Engineer: A lone tryptophan sits among the lysines and phenylalanines of this site on bacterial holo-[acyl-carrier-protein] synthase.

The target sequence is: MILGIGVDLVNIPRIERIIKKWGDKFKKRAFSESEIEYSEGYNRSYEHFAANFAVKEAFFKALGKGFKGNMRIHDVEVLRDENGKPYINLHGKAKRSTELLGVNSIHTSISHDVEYSVAVVILER

The starting minibinder, 63 residues long, is: QKEIEKLEIISQTPNDEPLVFLTVIIQVEGKEDVYVTAVDATGKTQEEIEEEFEKQINEAVNQ

This is the structural model for those sequences.
Amino acid sequence: MILGIGVDLVNIPRIERIIKKWGDKFKKRAFSESEIEYSEGYNRSYEHFAANFAVKEAFFKALGKGFKGNMRIHDVEVLRDENGKPYINLHGKAKRSTELLGVNSIHTSISHDVEYSVAVVILER
Amino acid sequence: QKEIEKLEIISQTPNDEPLVFLTVIIQVEGKEDVYVTAVDATGKTQEEIEEEFEKQINEAVNQ
């Protein structure tokens, strides 16, 4: 049973400006060490930062009314499996909120085109 | 008590009415680090969001 679905579109140049403006203050608070290492392993690192950011935002949209107050965005960690497929690892309040909703599986997919990254997240019981 | 020095909205994710989600960077008085957080901003002013966050920060310190 699908409990929620979220889609998010992120402008890559805007993420680049934020990272350049705030530096490590933003990066280390928005992304895990694993996410930073993954993104910075590419020449076009901002595309990958934007993709992970889009997944995090799509996750909050998928929670919908199950989202209350605020949540740290680094608590939605976006990783890659052995085949390069993105998957979500949850921490803190994000993890507790999905457990309270009875979420058993979380699915995500990413695409890029020119100036945008898009992500979808599906919460399934 | 800690107060917010700066709240910068870095993303607004339109949603179905009535939900509005923001991703924000928050600088807190006396801290070098920032918070980067998603908030439910539905029906709230920026001042209300700041007050809610300040309350959470001060409550977490006391626990």
């Amino acid at each position: 049973m699908i409990l929620g679905i979220g889609v998010d579109l992120v402008n890559i140049p805007r993420i680049e400006r934020i990272i350049k403006k705030w530096g490590d203050k933003f990066k280390k608070r928005a992304f895990s060490e694993s996410e930073i290492e993954y993104s910075e392993g590419y020449n076009r690192s901002y595309e990958h930062f934007a993709a992970n950011f889009a997944v995090k935002e799509a996750f909050f949209k998928a929670l919908g009314k199950g989202f209350k107050g605020n949540m740290r965005i680094h608590d939605v960690e976006v990783l890659r499996d052995e085949n390069g497929k993105p998957y979500i690892n949850l921490h803190g309040k994000a993890k507790r909120s999905t457990e309270l909703l009875g979420v058993n599986s979380i699915h995500t997919s990413i695409s890029h085109d020119v100036e945008y990254s898009v992500a979808v997240v599906i919460l399934e019981r | 008590q800690k107060e917010i020095e700066k709240l910068e909205i870095i993303s607004q994710t339109p949603n179905d009415e009535p939900l509005v989600f923001l991703t924000v960077i928050i600088q807190v008085e006396g801290k070098e680090d920032v918070y980067v957080t998603a908030v439910d901003a539905t029906g709230k002013t920026q001042e209300e969001i700041e007050e809610e966050f300040e309350k959470q920060i001060n409550e977490a310190v006391n626990q």

How do they meet?

Analyst: Every structure and outcome here is computed, so each verdict reflects a prediction and not a measurement. The binder lays three strands across the target's helices and an adjoining loop. They cover a hydrophobic surface that includes target W22, F26, F53, F60 and F67. Binder S11 and T23 hydrogen-bond to target E57, and the third strand pairs with the backbone of target M71 and I73. Each candidate is compared with the best design so far, the reference.

Engineer: What does T37→D do? In the binder's third strand, that threonine hydrogen-bonds to the backbone of target M71.

Analyst: Predicted binding is weaker, and the starting design remains the reference. The candidate has no reliable placement, so its contacts cannot be read. Aspartate adds charge and suits strands less well than threonine, either of which might matter.

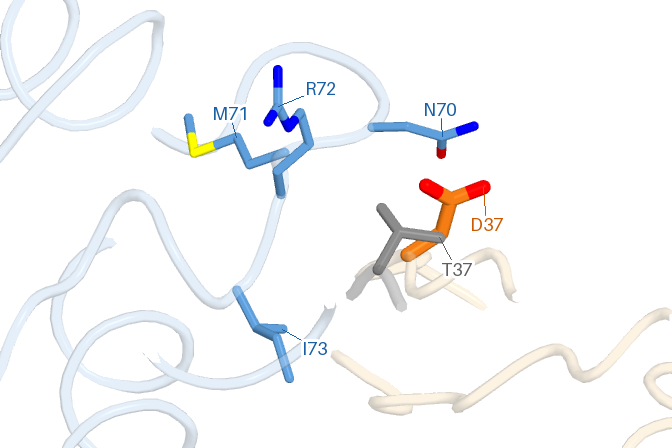
T37→D near target N70, M71, R72 and I73, with the old side chain gray, the new one orange and target residues blue. Only one of the repeated predictions is pictured each time, with dashes for its possible hydrogen bonds; a bond that most other predictions lack is treated as absent in the text.

Engineer: And Q56→S, in the binder's helix, where glutamine hydrogen-bonds to target N70?

Analyst: The modelled interface improves greatly, and this becomes the reference. S56 keeps a hydrogen bond to target N70 and adds one involving backbone. The binder shifts, bringing its E32 against target K25 and R29. The shorter side chain may permit a better overall seating.

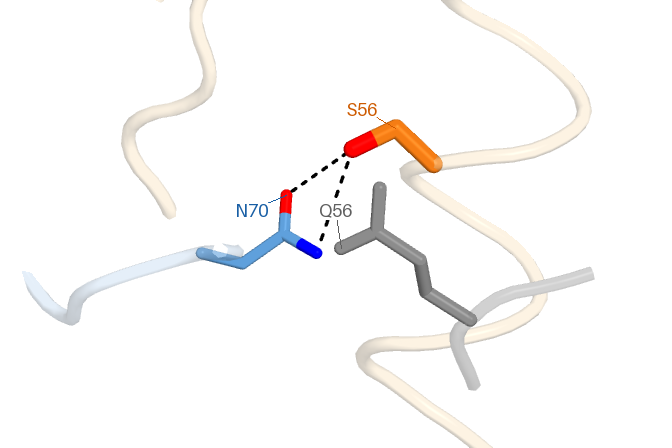
Q56→S beside target N70, with the old binder laid onto the new pose.

Engineer: In that pose, binder T37 hydrogen-bonds to target N70. What about T37→S?

Analyst: It brings a large predicted loss, with no dependable pose. Serine keeps the hydroxyl but lacks the methyl group. Since aspartate also loses, threonine's branching next to the backbone may be helping to hold the strand in shape.

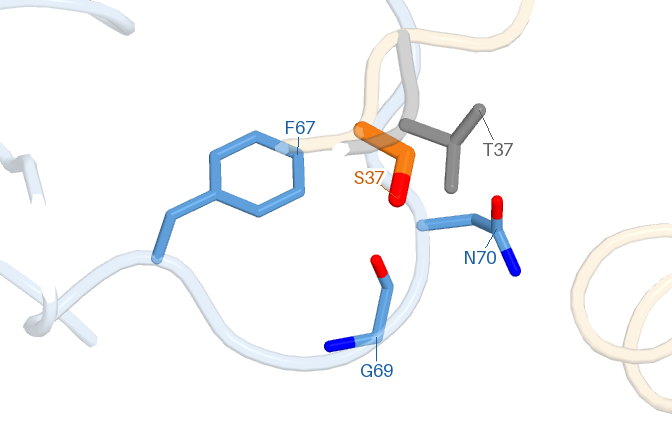
T37→S laid onto the earlier pose, near target F67, G69 and N70.

Engineer: Binder S11, in the first strand, hydrogen-bonds to target E57. How does S11→Q fare?

Analyst: The calculation strongly disfavors it and cannot place the binder with confidence. Glutamine can also donate a hydrogen bond, but it is probably too long for the spacing that serine fits.

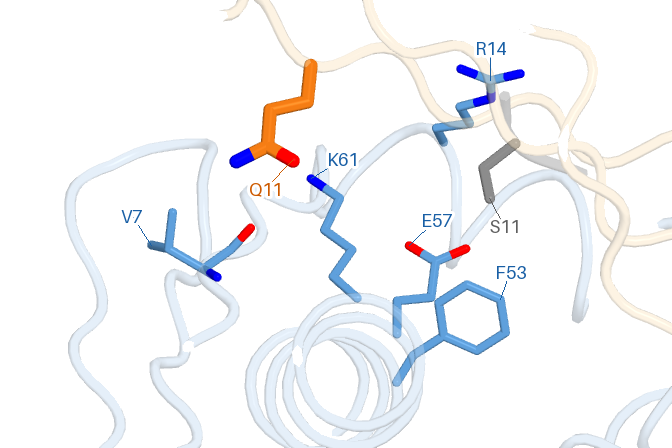
S11→Q laid onto the earlier pose, near target R14, F53, E57 and K61.

Engineer: What about S11→W + V36→F? The serine bonds to target E57, while the third-strand valine rests against target F60, F67 and I73 and pairs with the backbone of M71.

Analyst: This candidate is predicted to bind far more weakly, and no trustworthy pose emerges. Both substitutions put large rings at close contacts, so crowding is plausible, but neither can be blamed individually.

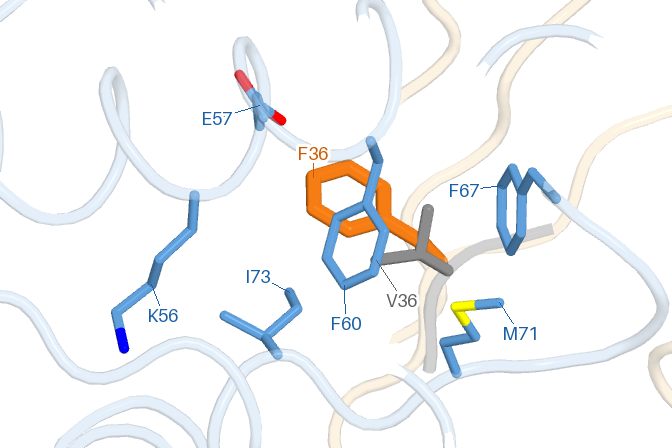
V36→F among target E57, F60, F67, M71 and I73.

Engineer: In the binder's second strand, T23 touches target F53 and hydrogen-bonds to E57. What follows from T23→S?

Analyst: The modelled interface deteriorates. Serine keeps both contacts, but the pose moves and binder E32 loses its salt bridge to target K25. Threonine's methyl group may steady the strand, although the local contacts alone do not explain the loss.

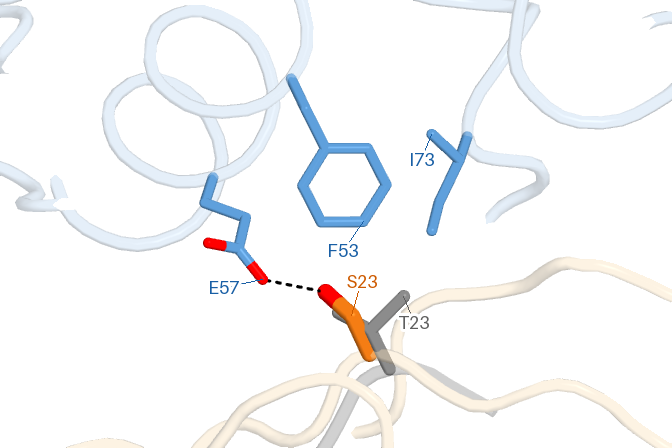
T23→S beside target F53, E57 and I73.

Engineer: Consider Y35→F + S56→Q. The third-strand tyrosine lies against target R72, and the helix serine hydrogen-bonds to target N70.

Analyst: The pair is a predicted loss. F35 still lies against target R72, while Q56 only grazes target G69, and binder T37 trades its bond to target N70 for the backbone of G69. Undoing the earlier favorable substitution is a likely cause, though the missing tyrosine hydroxyl is not tested separately.

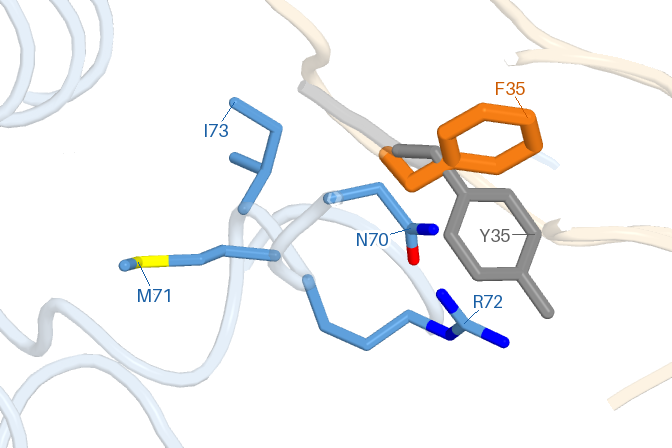
Y35→F beside target N70, M71, R72 and I73.

Engineer: Binder A38, also in the third strand, touches target F67. What happens with A38→M?

Analyst: Predicted binding weakens. Methionine reaches target E57 and F60 as well as F67, and its backbone pairs with target M71. However, the binder shifts and its D33 loses a salt bridge to target R72. Making room for the longer side chain may cost more than the added packing returns.

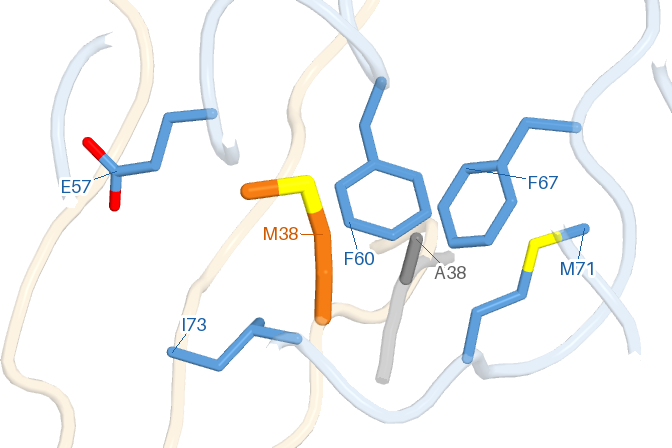
A38→M near target E57, F60, F67 and M71, with the old binder laid onto the new pose.

Engineer: N15, in a binder loop, hydrogen-bonds to the backbone of target K61. What does N15→E do?

Analyst: The prediction is essentially unchanged, so the reference keeps asparagine. Glutamate finds no lasting contact, and the pose shifts, exchanging some contacts for others. That loop hydrogen bond appears dispensable.

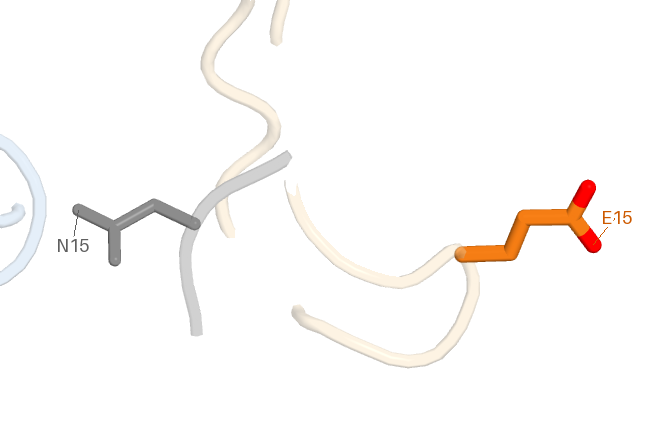
N15→E with the old binder laid onto the new pose and no target residue close enough to draw.

Engineer: How about E32→L? This third-strand glutamate touches target W22, forms a salt bridge with K25 and has a backbone hydrogen bond to R29.

Analyst: The candidate is predicted to bind more tightly and becomes the reference. Leucine nestles against target W22, K25, F26 and R29, while binder Q27 gains a hydrogen bond to target K25. Lysine and arginine have long hydrocarbon stems, so together with the rings they probably offer a good hydrophobic surface despite their charged tips.

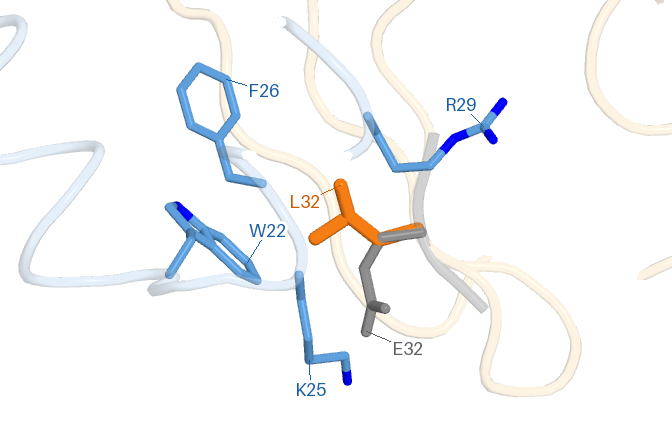
E32→L among target W22, K25, F26 and R29.

Engineer: Binder I25, in the second strand, also rests on target W22 and F26. And I25→M?

Analyst: It is disfavored by the calculation. Methionine touches the same rings, but the bond from binder Q27 to target K25 disappears. The stiffer, branched isoleucine may hold this part of the sheet in better position.

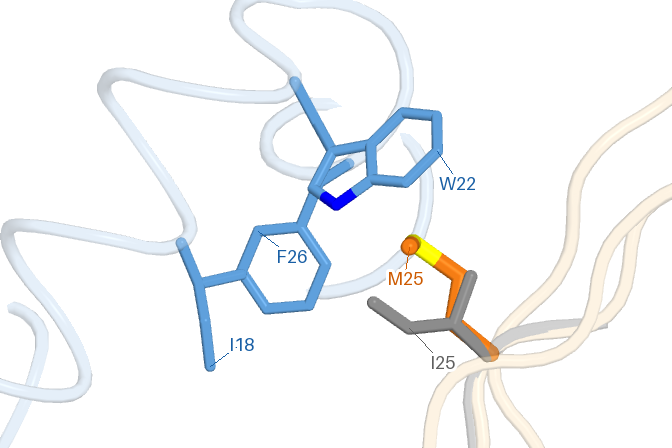
I25→M beside target I18, W22 and F26.

Engineer: What of Q27→W, replacing that second-strand glutamine bonded to target K25?

Analyst: Predicted binding is weaker. Tryptophan lies against target W22 and K25 but gives up the hydrogen bond. A polar partner for the lysine's tip seems more useful here than extra packing.

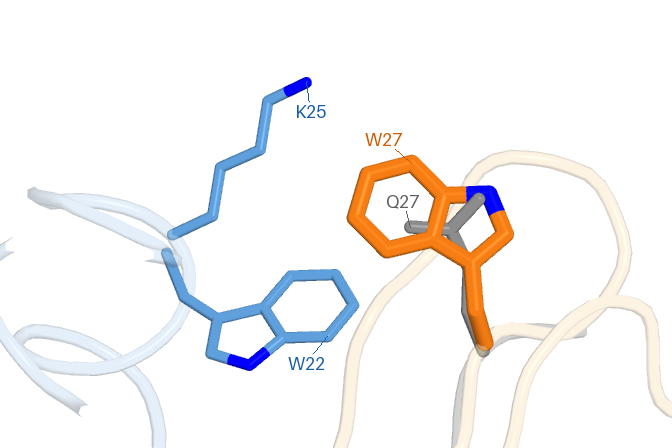
Q27→W beside target W22 and K25.

Engineer: Take Y35→W + Q46→D. The tyrosine now both touches and hydrogen-bonds to target R72, while the glutamine, in the binder's helix, has no persistent target contact.

Analyst: The modelled interface improves, and both substitutions enter the reference. W35 spreads across target N70, M71 and R72, while D46 makes no regular contact. The broader ring is the more visible explanation, but the credit cannot be divided.

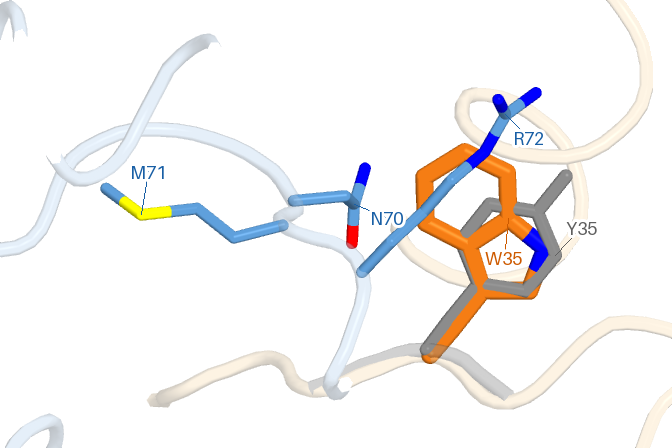
Y35→W beside target N70, M71 and R72.

Engineer: With those in place, how does T37→D fare? The threonine still hydrogen-bonds to target N70.

Analyst: Again there is a predicted loss. Aspartate touches target N70 without the hydrogen bond, and binder I9 and Q27 lose their bonds to target R14 and K25, respectively. The variants at this position together suggest that both threonine's hydroxyl and its branched shape matter.

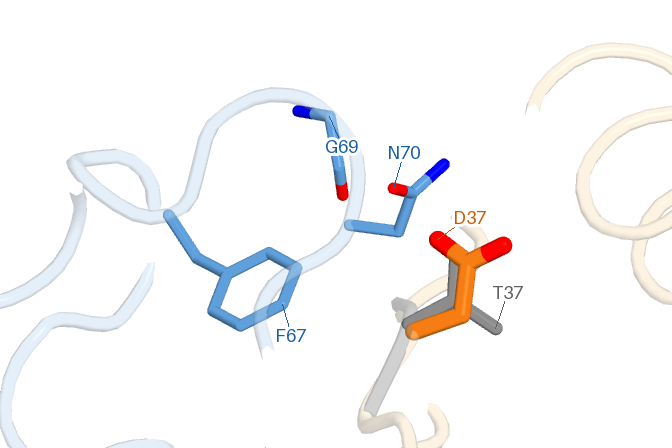
T37→D near target F67, G69 and N70.

Engineer: Binder I10, in the first strand, sits against target I18, F26 and F53, with a backbone hydrogen bond to R14. What about I10→W?

Analyst: The modelled interface deteriorates sharply. Tryptophan reaches target V10 and I15 and hydrogen-bonds to target E57, but leaves F26. Binder I25 also loses contact with target W22, and binder Q27 its bond to K25. The bulky ring probably disturbs neighboring packing, so touching more residues need not mean a better fit.

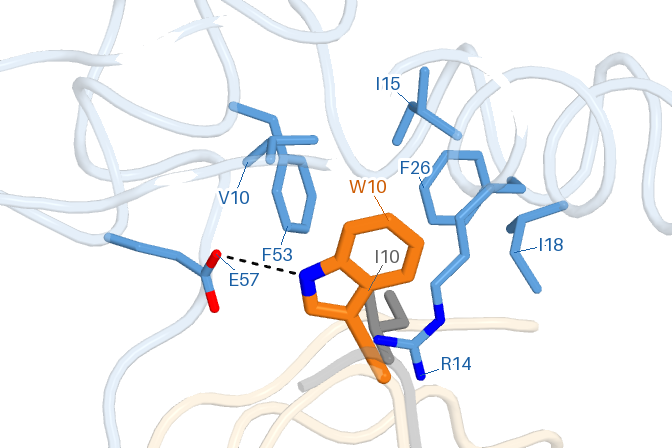
I10→W among target V10, R14, I15, I18, F26, F53 and E57.

Engineer: In the binder's helix, A60 touches target N70. What does A60→I do?

Analyst: That is a predicted gain, and it is carried forward. Isoleucine touches the same target N70, while binder S56 loses its backbone hydrogen bond to that residue. The larger side chain may cover the target loop more snugly, but the contacts do not settle the reason.

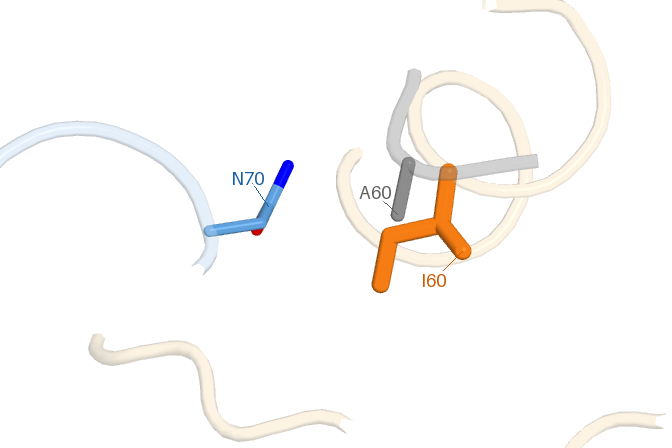
A60→I beside target N70.

Engineer: And L19→H? That second-strand leucine lies against target G64.

Analyst: The candidate is predicted to bind more weakly, so leucine stays. Histidine holds no stable contact with the target. Glycine leaves the loop backbone exposed, and a nonpolar leucine probably covers it better than a polar ring.

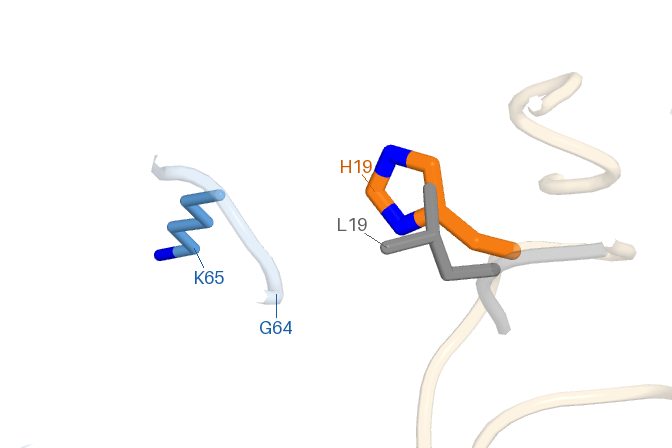
L19→H near target G64 and K65.

Engineer: Which design is best overall?

Analyst: The one carrying E32→L + Y35→W + Q46→D + Q56→S + A60→I. Its predicted binding is far stronger than that of the starting design, and its interface is modelled with confidence.

Its sequence is: QKEIEKLEIISQTPNDEPLVFLTVIIQVEGKLDVWVTAVDATGKTDEEIEEEFEKSINEIVNQ

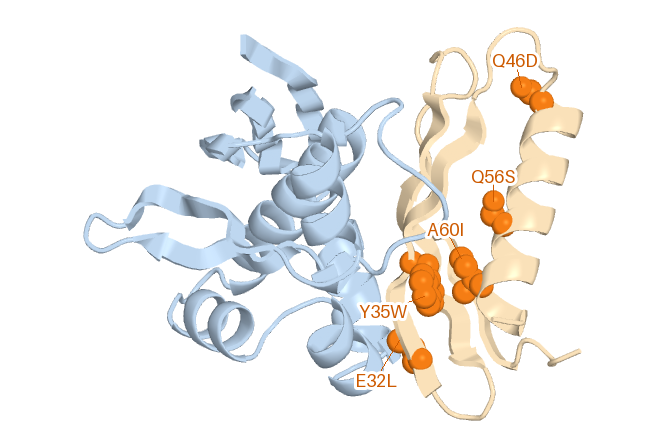
The final complex, with the target pale blue, the binder pale orange and side chains that differ from the start as orange spheres.

Engineer: So what does this target want from a binder?

Analyst: The predictions favor a sheet that covers the target's aromatic surface with closely fitting hydrophobic side chains. Binder I10, I25 and L32 cover the region around target W22 and F26, while binder F21, V36 and a small A38 cover that around target F60 and F67. Binder V34 and V36 pair with the target backbone, and L19 covers target G64.

For polar contacts, they favor serine at binder position 11 and threonine at 23 facing target E57, threonine at 37 facing target N70, and glutamine at 27 facing target K25. Binder E8 and D33 supply salt bridges. Near the target loop, the calculation prefers isoleucine at binder position 60 and serine over glutamine at 56, though that serine ends with no steady target contact. Tryptophan at 35 is favored in combination with aspartate at 46.

The predictions argue against extra bulk at binder positions 10, 11 and 38, and against giving up the branched side chains at 23, 25 and 37.